A protein surface that mixes greasy side chains with exposed backbone poses two chemical problems at once. A binder has to cover the nonpolar parts closely, and it has to offer hydrogen bonds to the polar groups it cuts off from water. Here that surface belongs to a Fic family protein from Eubacteriales, and the binder is a 121-residue nanobody.

Target sequence: MLTVLLNTVNEEVTFEYWCKFNEYIARNEALEWGKLRTGTVGISGTNYVPPVPEKEKTIEELKNILSSTSSSATDKALEAFTWGARGQFFWDGNKRTSLLLANKILVSSGAGIMTITDKYMEQFNSLLLEYYNTGESRELKQFLCDNAILGLTI

Starting nanobody: QVQLVESGGGLVQAGGSLRLSCAASGRTFILYFMGWFRQAPGKEREFVAVVLDINDFTDYAHSVKGRFTISRDNAKNTVYLQMNSLKPEDTAVYYCAVRDLLDLGGSWGYWGQGTQVTVSS

Backbone model:
């Protein structure tokens, strides 16, 4: 069922599909799932408090990421991941939902798979924390591009 | 609890064929590799083949490329390994494994109990 949904690599990502990603990821793990949160969340390890999302703005931001004609599939995937991770649009599962969105973009274009092996987790967490604190994604994106978009490592 | 159950192993003469199956249950994985590894007596476990869950990407160990084919049936949550032109050196316990690609920092964390393949000369 969920695998069948993800196996349709030609299906366009919409706001509704993105919410469905979170529904399947966070079902029974959060206050609510599959729809934008309506209250405040924090992020462990930082004082940054992401704003409560507004639906129309969030829809437009997602469209802008996906519709860019000047960005490669890799650039779009990196933008989608960092946007979703710091935006914290759901009650839970935000990092995994953002990773799934990024991978949908990459796989649909044949550009690779984004994941992080244990070897790189300490550096990834450090860069992610800095990104949460500052909003500056360049170093995190460069790290992910160099180390996390792999020809399928076993 | 994740459960991977291999089947299809057995004794076969060199040049023969076998088809292994691995049925996954217990947890729904969203973005994952499913693959086969093998371990001959006295040797380290080695990679054999892998398939990605959301498209037709596959990869193979050099020693089996052209002889083995991995495939999957999404409706049955099952992966297959078609093994043709079997050689005595393919004799091993074959393990099914899953790697959850959404589990950052993860490895091949889910394993079956294995099925024996014996190729006689």
């Amino acid at each position: 069922m969920l695998t069948v949904l993800l196996n349709t690599v030609n299906e366009e990502v919409t706001f509704e599909y993105w919410c469905k990603f979170n529904e399947y990821i966070a079902r029974n793990e959060a206050l609510e799932w599959g729809k934008l949160r309506t209250g405040t969340v924090g992020i462990s390890g930082t004082n940054y408090v992401p704003p409560v999302p507004e639906k129309e703005k969030t829809i437009e931001e997602l469209k802008n990421i996906l519709s860019s004609t000047s960005s490669s599939a890799t650039d779009k995937a990196l933008e989608a991941f960092t946007w979703g991770a710091r935006g914290q649009f759901f009650w839970d599962g935000n990092k995994r939902t953002s990773l799934l969105l990024a991978n949908k973009i990459l796989v649909s274009s044949g550009a690779g798979i984004m994941t992080i092996t244990d070897k790189y987790m300490e550096q990834f967490n450090s860069l992610l924390l800095e990104y949460y604190n500052t909003g500056e994604s360049r170093e995190l994106k460069q790290f992910l591009c160099d180390n996390a978009i792999l020809g399928l490592t076993i | 609890q994740v459960q991977l159950v291999e089947s299809g192993g057995g004794l076969v003469q060199a040049g023969g064929s076998l088809r292994l199956s691995c049925a996954a249950s217990g947890r729904t994985f969203i973005l994952y590799f499913m693959g086969w590894f093998r371990q001959a007596p006295g040797k380290e476990r080695e990679f054999v083949a892998v398939v990605l869950d959301i498209n037709d990407f596959t990869d193979y160990a050099h020693s089996v490329k052209g002889r083995f084919t991995i495939s999957r049936d999404n409706a049955k949550n099952t992966v297959y390994l078609q093994m043709n032109s079997l050689k005595p050196e393919d004799t091993a316990v074959y393990y099914c494994a899953v790697r959850d690609l959404l589990d950052l920092g993860g490895s091949w964390g889910y394993w079956g109990q294995g099925t024996q393949v014996t190729v006689s000369s």

All structures and binding outcomes here are computed predictions, not measurements. Residues are numbered sequentially along each chain, without an antibody numbering scheme.

At the start, the nanobody's first binding loop, CDR1, lays Ile30 and Leu31 against the target's helices, while CDR2 reaches target Val107, Ile113 and Leu152. In CDR3, Leu102 and Leu104 meet largely hydrophobic helical surface, and the backbone hydrogen-bonds to a target loop running from Thr115 to Asp118. Each candidate is made from the best design so far, called the parent, and compared with it.

With binder arginine 99 changed to tyrosine, predicted binding is better. The arginine in this CDR3 position hydrogen-bonds to the backbone of target Thr153, whereas tyrosine lies against target Thr115 and hydrogen-bonds to it. Nearby, binder Gly106 gains a backbone bond with target Ile116, although binder Leu101 loses its own bond to Thr115. A ring with a polar tip plausibly suits threonine, which carries both a methyl and a hydroxyl. This candidate becomes the parent.

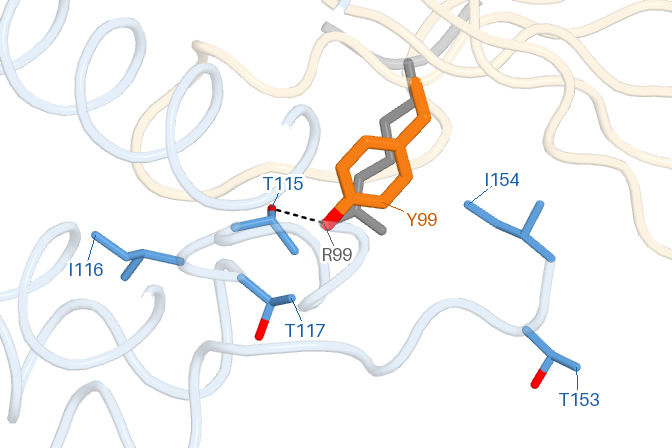
Arginine 99 to tyrosine near target Thr115, Ile116 and Thr153, with the old side chain gray, the new one orange and target residues blue. Each close-up shows one of several predicted models, with close polar atoms joined by dashes; a bond that most other predictions lack is treated as absent in the text.

Per the model, binding after phenylalanine 33 to leucine, leucine 101 to isoleucine and leucine 104 to proline moves downward. Binder positions 33 and 101 still touch target Ile113, but 101 loses target Thr115, and Pro104 keeps target Met121 while giving up Lys95. Proline's short reach and constrained backbone may fit poorly here, though the three edits cannot be separated. The parent stays.

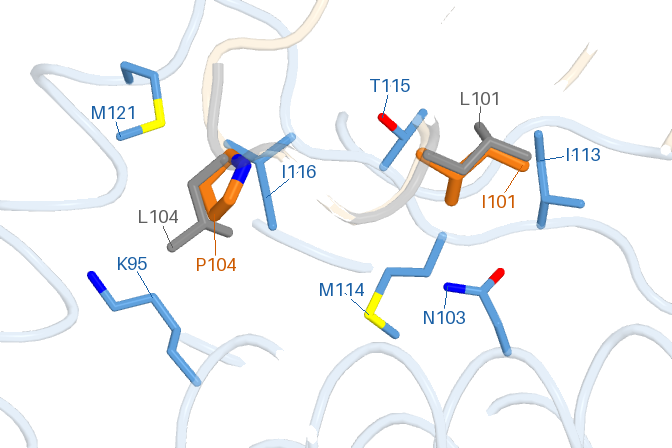
Leucine 101 to isoleucine and leucine 104 to proline, with target Lys95, Ile113, Thr115 and Met121.

Judged against the parent, the candidate with asparagine 55 to aspartate, tyrosine 99 to tryptophan and glycine 105 to asparagine has a far looser predicted hold. In the parent, these residues respectively touch target Val107, bond to target Thr115 and pair with the backbone of target Ile116. The candidate cannot be placed reliably, so the added charge, missing hydroxyl and lost glycine flexibility are only possible causes.

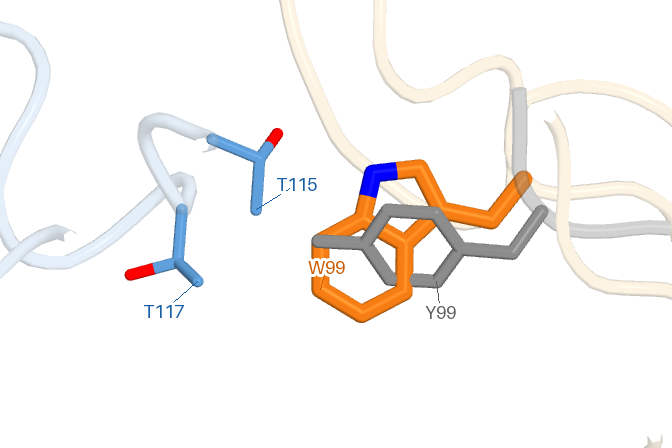
Tyrosine 99 to tryptophan, with target Thr115 and Thr117.

The computed outcome of threonine 28 to asparagine, leucine 102 to phenylalanine and aspartate 103 to serine is a greatly destabilized complex. The parent's Thr28 touches target Leu2, its Asp103 grazes target Ile116, and its Leu102 nestles among target Ile25, Leu99 and Leu100. A rigid ring might crowd that cluster, but there is no trustworthy new geometry to check.

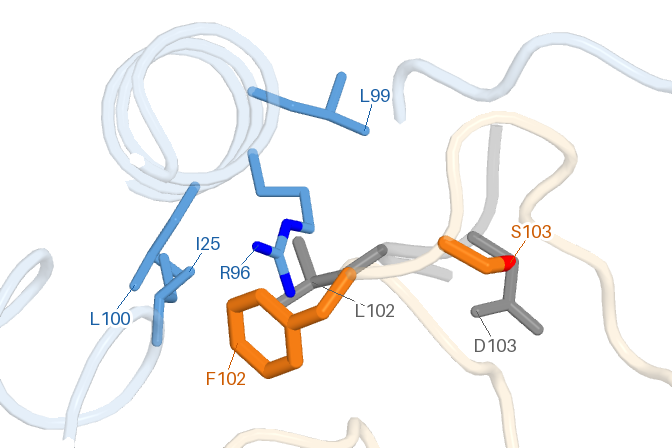
Leucine 102 to phenylalanine and aspartate 103 to serine, with target Ile25, Arg96, Leu99 and Leu100.

Looking at tyrosine 99 to arginine with leucine 101 to valine, the predicted verdict is strongly unfavorable. Binder Val101 keeps target Ile113 and makes a backbone bond to target Thr115, but Arg99 only skims Thr115 and Thr117. Losing the tyrosine probably matters, in keeping with the first candidate, although valine's share is not isolated.

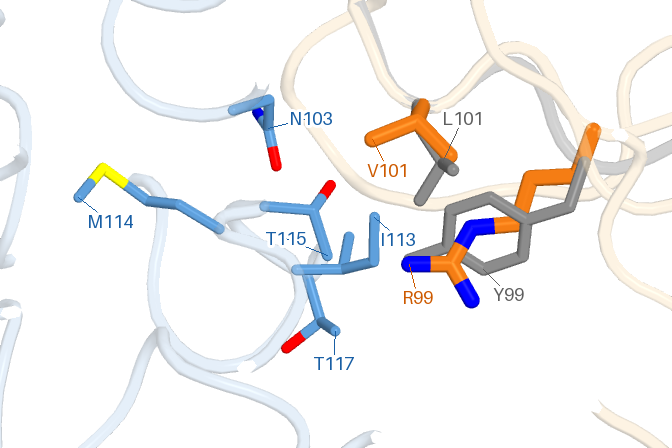
Tyrosine 99 to arginine and leucine 101 to valine, with target Ile113, Thr115 and Thr117.

Here's what isoleucine 30 to leucine, leucine 31 to serine and leucine 101 to isoleucine do to this binder: they sharply lower predicted affinity. The parent's Ile30 covers target Leu2, Leu6, Tyr24, Ile25 and Leu100, and its Leu31 meets target Leu100 and Asn103. Small, polar serine could leave part of that patch uncovered. This remains an inference, since the model settles on no dependable arrangement.

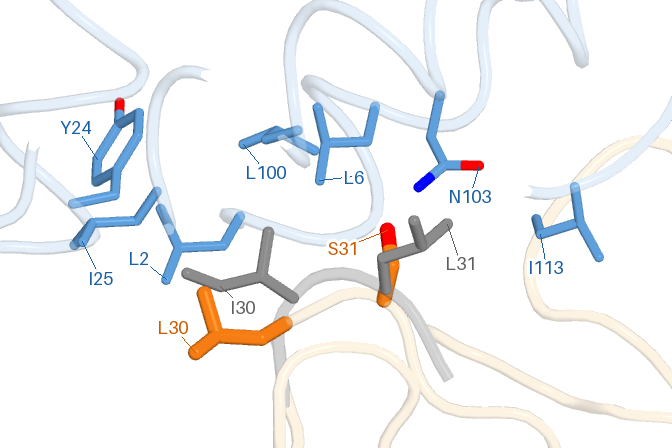
Isoleucine 30 to leucine and leucine 31 to serine, laid onto the parent's pose, with target Leu6, Tyr24, Leu100 and Asn103.

Under leucine 104 to isoleucine, modelled binding is essentially unaffected. The new side chain keeps target Lys95 and Met121 and adds Ile116 and Phe124. Meanwhile, binder Tyr99 loses its grip on target Thr115, which bonds to the backbone of binder Leu101 instead. Gains and losses may cancel, so it pays to look beyond the edited residue. The edit is not kept.

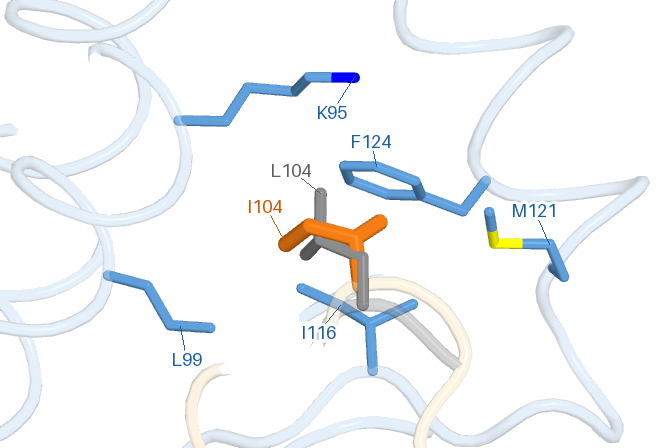
Leucine 104 to isoleucine, with target Lys95, Ile116, Met121 and Phe124.

After aspartate 53 to proline, leucine 101 to isoleucine and leucine 104 to aspartate, predicted binding moves steeply downward. The parent's Asp53 only brushes target Thr3 and Asn7, while its Leu104 rests on target Lys95 and Met121. Stripping water from a carboxylate at 104 could be costly even beside a lysine, and proline could distort CDR2. No credible complex emerges to distinguish these ideas.

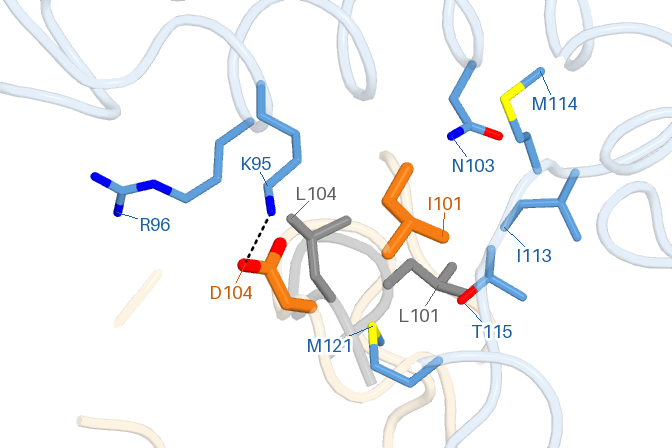
Leucine 101 to isoleucine and leucine 104 to aspartate, with target Lys95, Ile113, Thr115 and Met121.

Judged against the parent, the candidate with leucine 101 to valine, leucine 104 to isoleucine and serine 107 to threonine has a firmer predicted hold. Binder Val101 keeps target Ile113 but releases Thr115, and binder Ile104 adds target Phe124. Binder Thr107 leans on target Asp118, where serine had no lasting contact. Since the edit at 104 is neutral alone, the gain seems to need at least one of the others. All three carry forward.

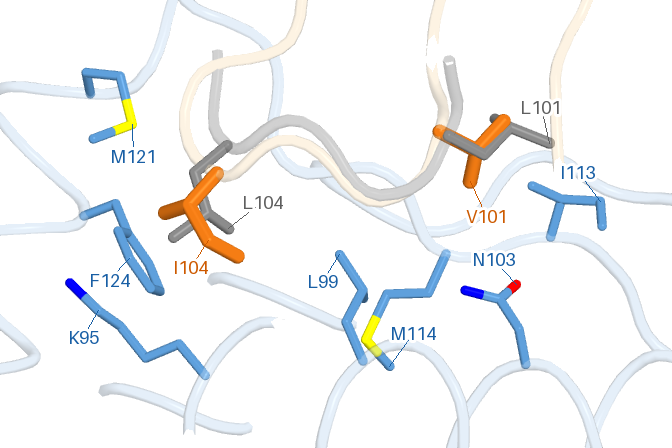
Leucine 101 to valine and leucine 104 to isoleucine, with target Lys95, Ile113, Met121 and Phe124.

The modelled outcome of leucine 31 to asparagine and asparagine 55 to aspartate is a much less stable complex. In the new parent, Leu31 touches target Leu6, Asn103 and Ile113, while Asn55 scarcely reaches target Leu152. The candidate's placement is uncertain. A polar residue at 31 again accompanies a large loss, but so does aspartate at 55, and neither can take sole blame.

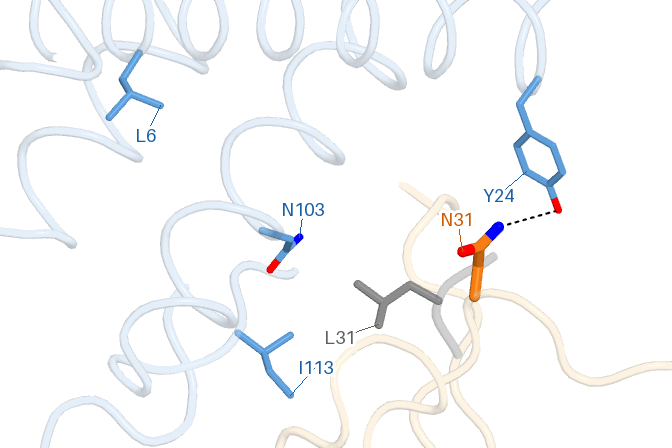
Leucine 31 to asparagine, with target Leu6, Tyr24, Asn103 and Ile113.

Looking at leucine 31 to isoleucine with phenylalanine 57 to tyrosine, the predicted verdict is neutral. Binder Ile31 keeps target Asn103 and trades Leu6 and Ile113 for Leu100, while either ring at binder position 57 rests against target Leu152. Preserving each side chain's general character appears sufficient here. The parent is retained.

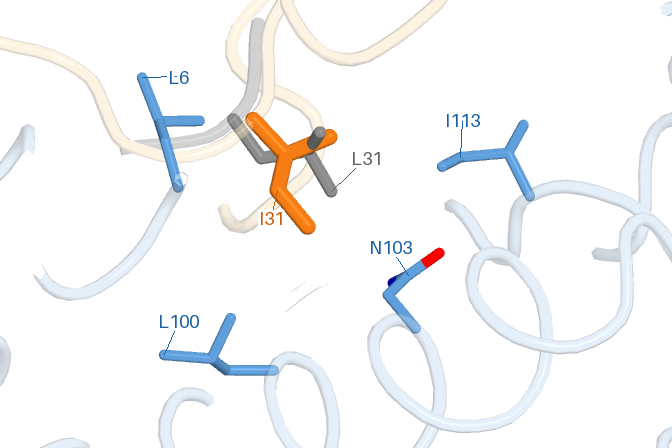
Leucine 31 to isoleucine, with target Leu6, Leu100, Asn103 and Ile113.

Here's what tyrosine 99 to lysine and threonine 107 to serine do: they greatly lower expected affinity. Binder Lys99 makes only glancing contact with target Thr115 and Thr117, and binder Ser107 hardly reaches target Asp118. Binder Gly106 also loses its backbone bonds to target Ile116 and Asp118, suggesting that one or both of the replaced side chains help keep the backbones aligned.

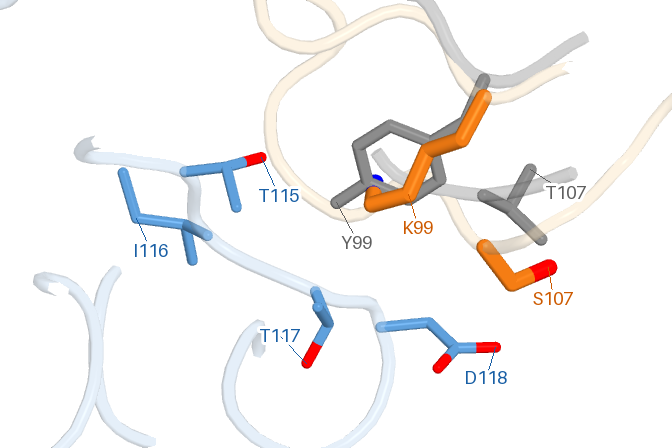
Tyrosine 99 to lysine and threonine 107 to serine, with target Thr115, Ile116, Thr117 and Asp118.

Under isoleucine 30 to leucine, predicted binding is about the same. This CDR1 side chain shifts from target Leu2 and Leu100 to target Tyr24. The broad hydrophobic patch seems able to accommodate either branching pattern, and the parent keeps Ile30.

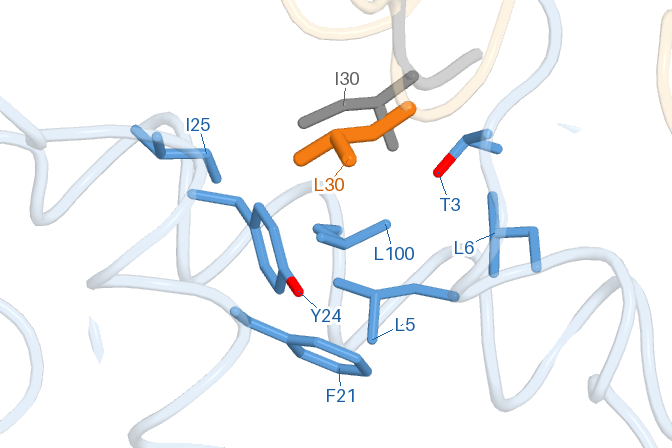
Isoleucine 30 to leucine, with target Leu6, Tyr24, Ile25 and Leu100.

Per the model, binding after tyrosine 99 to tryptophan and isoleucine 104 to leucine moves downward. Tryptophan covers target Thr115 and Thr117 without tyrosine's hydrogen bond. Binder Leu104 keeps target Met121 and Phe124 and exchanges Lys95 for Leu99 and Ile116. Binder Gly106 again loses its backbone pairing, and nonpolar contact apparently does not make up for the missing bonds.

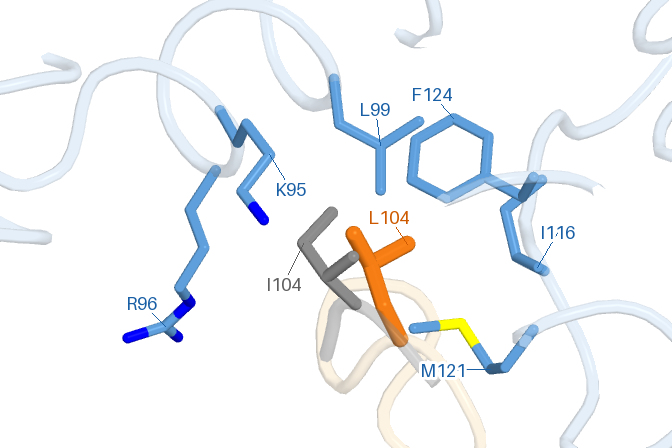
Isoleucine 104 to leucine, with target Lys95, Leu99, Ile116, Met121 and Phe124.

Compared with the parent, the candidate with aspartate 53 to asparagine, tyrosine 99 to leucine and tryptophan 108 to phenylalanine has a looser predicted hold. Binder position 53 still just grazes target Thr3, and 108 has no consistent target contact in either form. The clearest change is at binder position 99, where leucine loses both the hydrogen bond and the close fit to target Thr115. That is the likeliest cause, though effects within the nanobody remain possible.

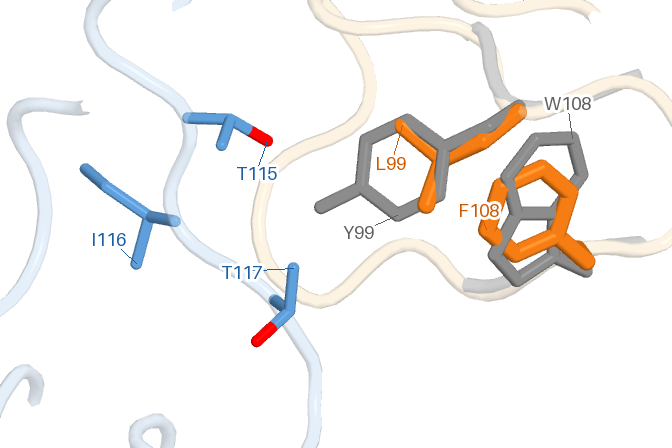
Tyrosine 99 to leucine and tryptophan 108 to phenylalanine, with target Thr115, Ile116 and Thr117.

The predicted outcome of aspartate 53 to asparagine and valine 101 to isoleucine is a more stable complex. Binder position 53 loses its charge and its faint contact with target Thr3, while binder Ile101 sits against target Ile113 just as valine does. These contacts do not explain the gain, and neither edit is isolated. Both pass into the new parent.

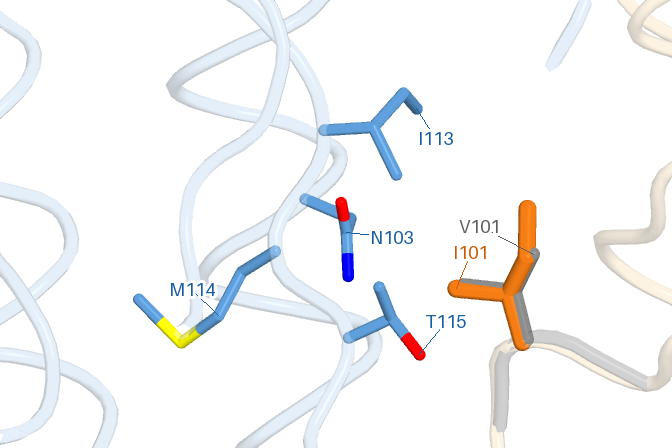
Valine 101 to isoleucine, with target Asn103, Ile113, Met114 and Thr115.

Looking at isoleucine 101 to leucine, isoleucine 104 to phenylalanine and threonine 107 to serine, the computed verdict is unfavorable. Binder Leu101 adds target Thr115, and binder Phe104 spreads onto target Phe81, Arg96, Leu99 and Ile116. However, binder Ser107 loses threonine's contact and hydrogen bond with target Asp118, and binder Gly106 loses its backbone bond to the same residue. Touching more of the target may count for less than keeping these polar links. The parent stays.

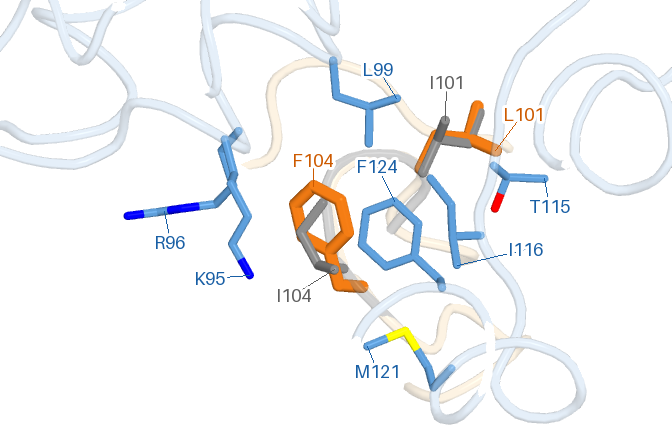
Isoleucine 101 to leucine and isoleucine 104 to phenylalanine, with target Lys95, Arg96, Thr115, Met121 and Phe124.

The best design overall carries aspartate 53 to asparagine, arginine 99 to tyrosine, leucine 101 to isoleucine, leucine 104 to isoleucine and serine 107 to threonine. It is predicted to bind far better than the starting nanobody, and its interface is modelled with confidence.

Final nanobody: QVQLVESGGGLVQAGGSLRLSCAASGRTFILYFMGWFRQAPGKEREFVAVVLNINDFTDYAHSVKGRFTISRDNAKNTVYLQMNSLKPEDTAVYYCAVYDILDIGGTWGYWGQGTQVTVSS

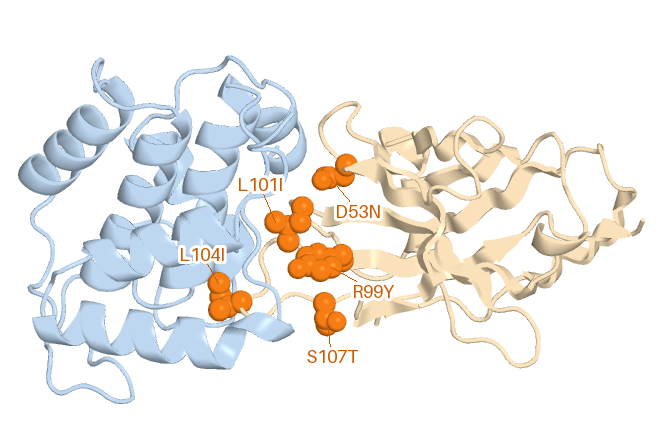
The whole final complex, with the target pale blue, the binder pale orange and side chains that differ from the start as orange spheres.

Against this target, the predictions favor a CDR3 that pairs with the exposed loop and has hydrophobic support around it. Binder Tyr99, with its ring and hydrogen bond at target Thr115, is the best-supported single choice. Binder Gly105 and Gly106 supply backbone bonds to target Ile116 and Asp118, and binder Thr107 also engages Asp118.

The favored support is branched and aliphatic: isoleucine at binder position 101 against target Ile113, leucine at 102 against target Leu99 and Leu100, and isoleucine at 104 against target Lys95, Met121 and Phe124. On the target's helices, binder positions 30 and 31 each accept leucine or isoleucine.

The predictions argue against arginine at binder position 99. Less directly, because these edits come in combinations, they also disfavor lysine, leucine or tryptophan at 99, polar residues at 31, aspartate at 55, phenylalanine at 102 or 104, proline or aspartate at 104, asparagine at 105 and serine at 107. They give no encouragement to extra bulk that comes at the cost of hydrogen bonds to the target's loop.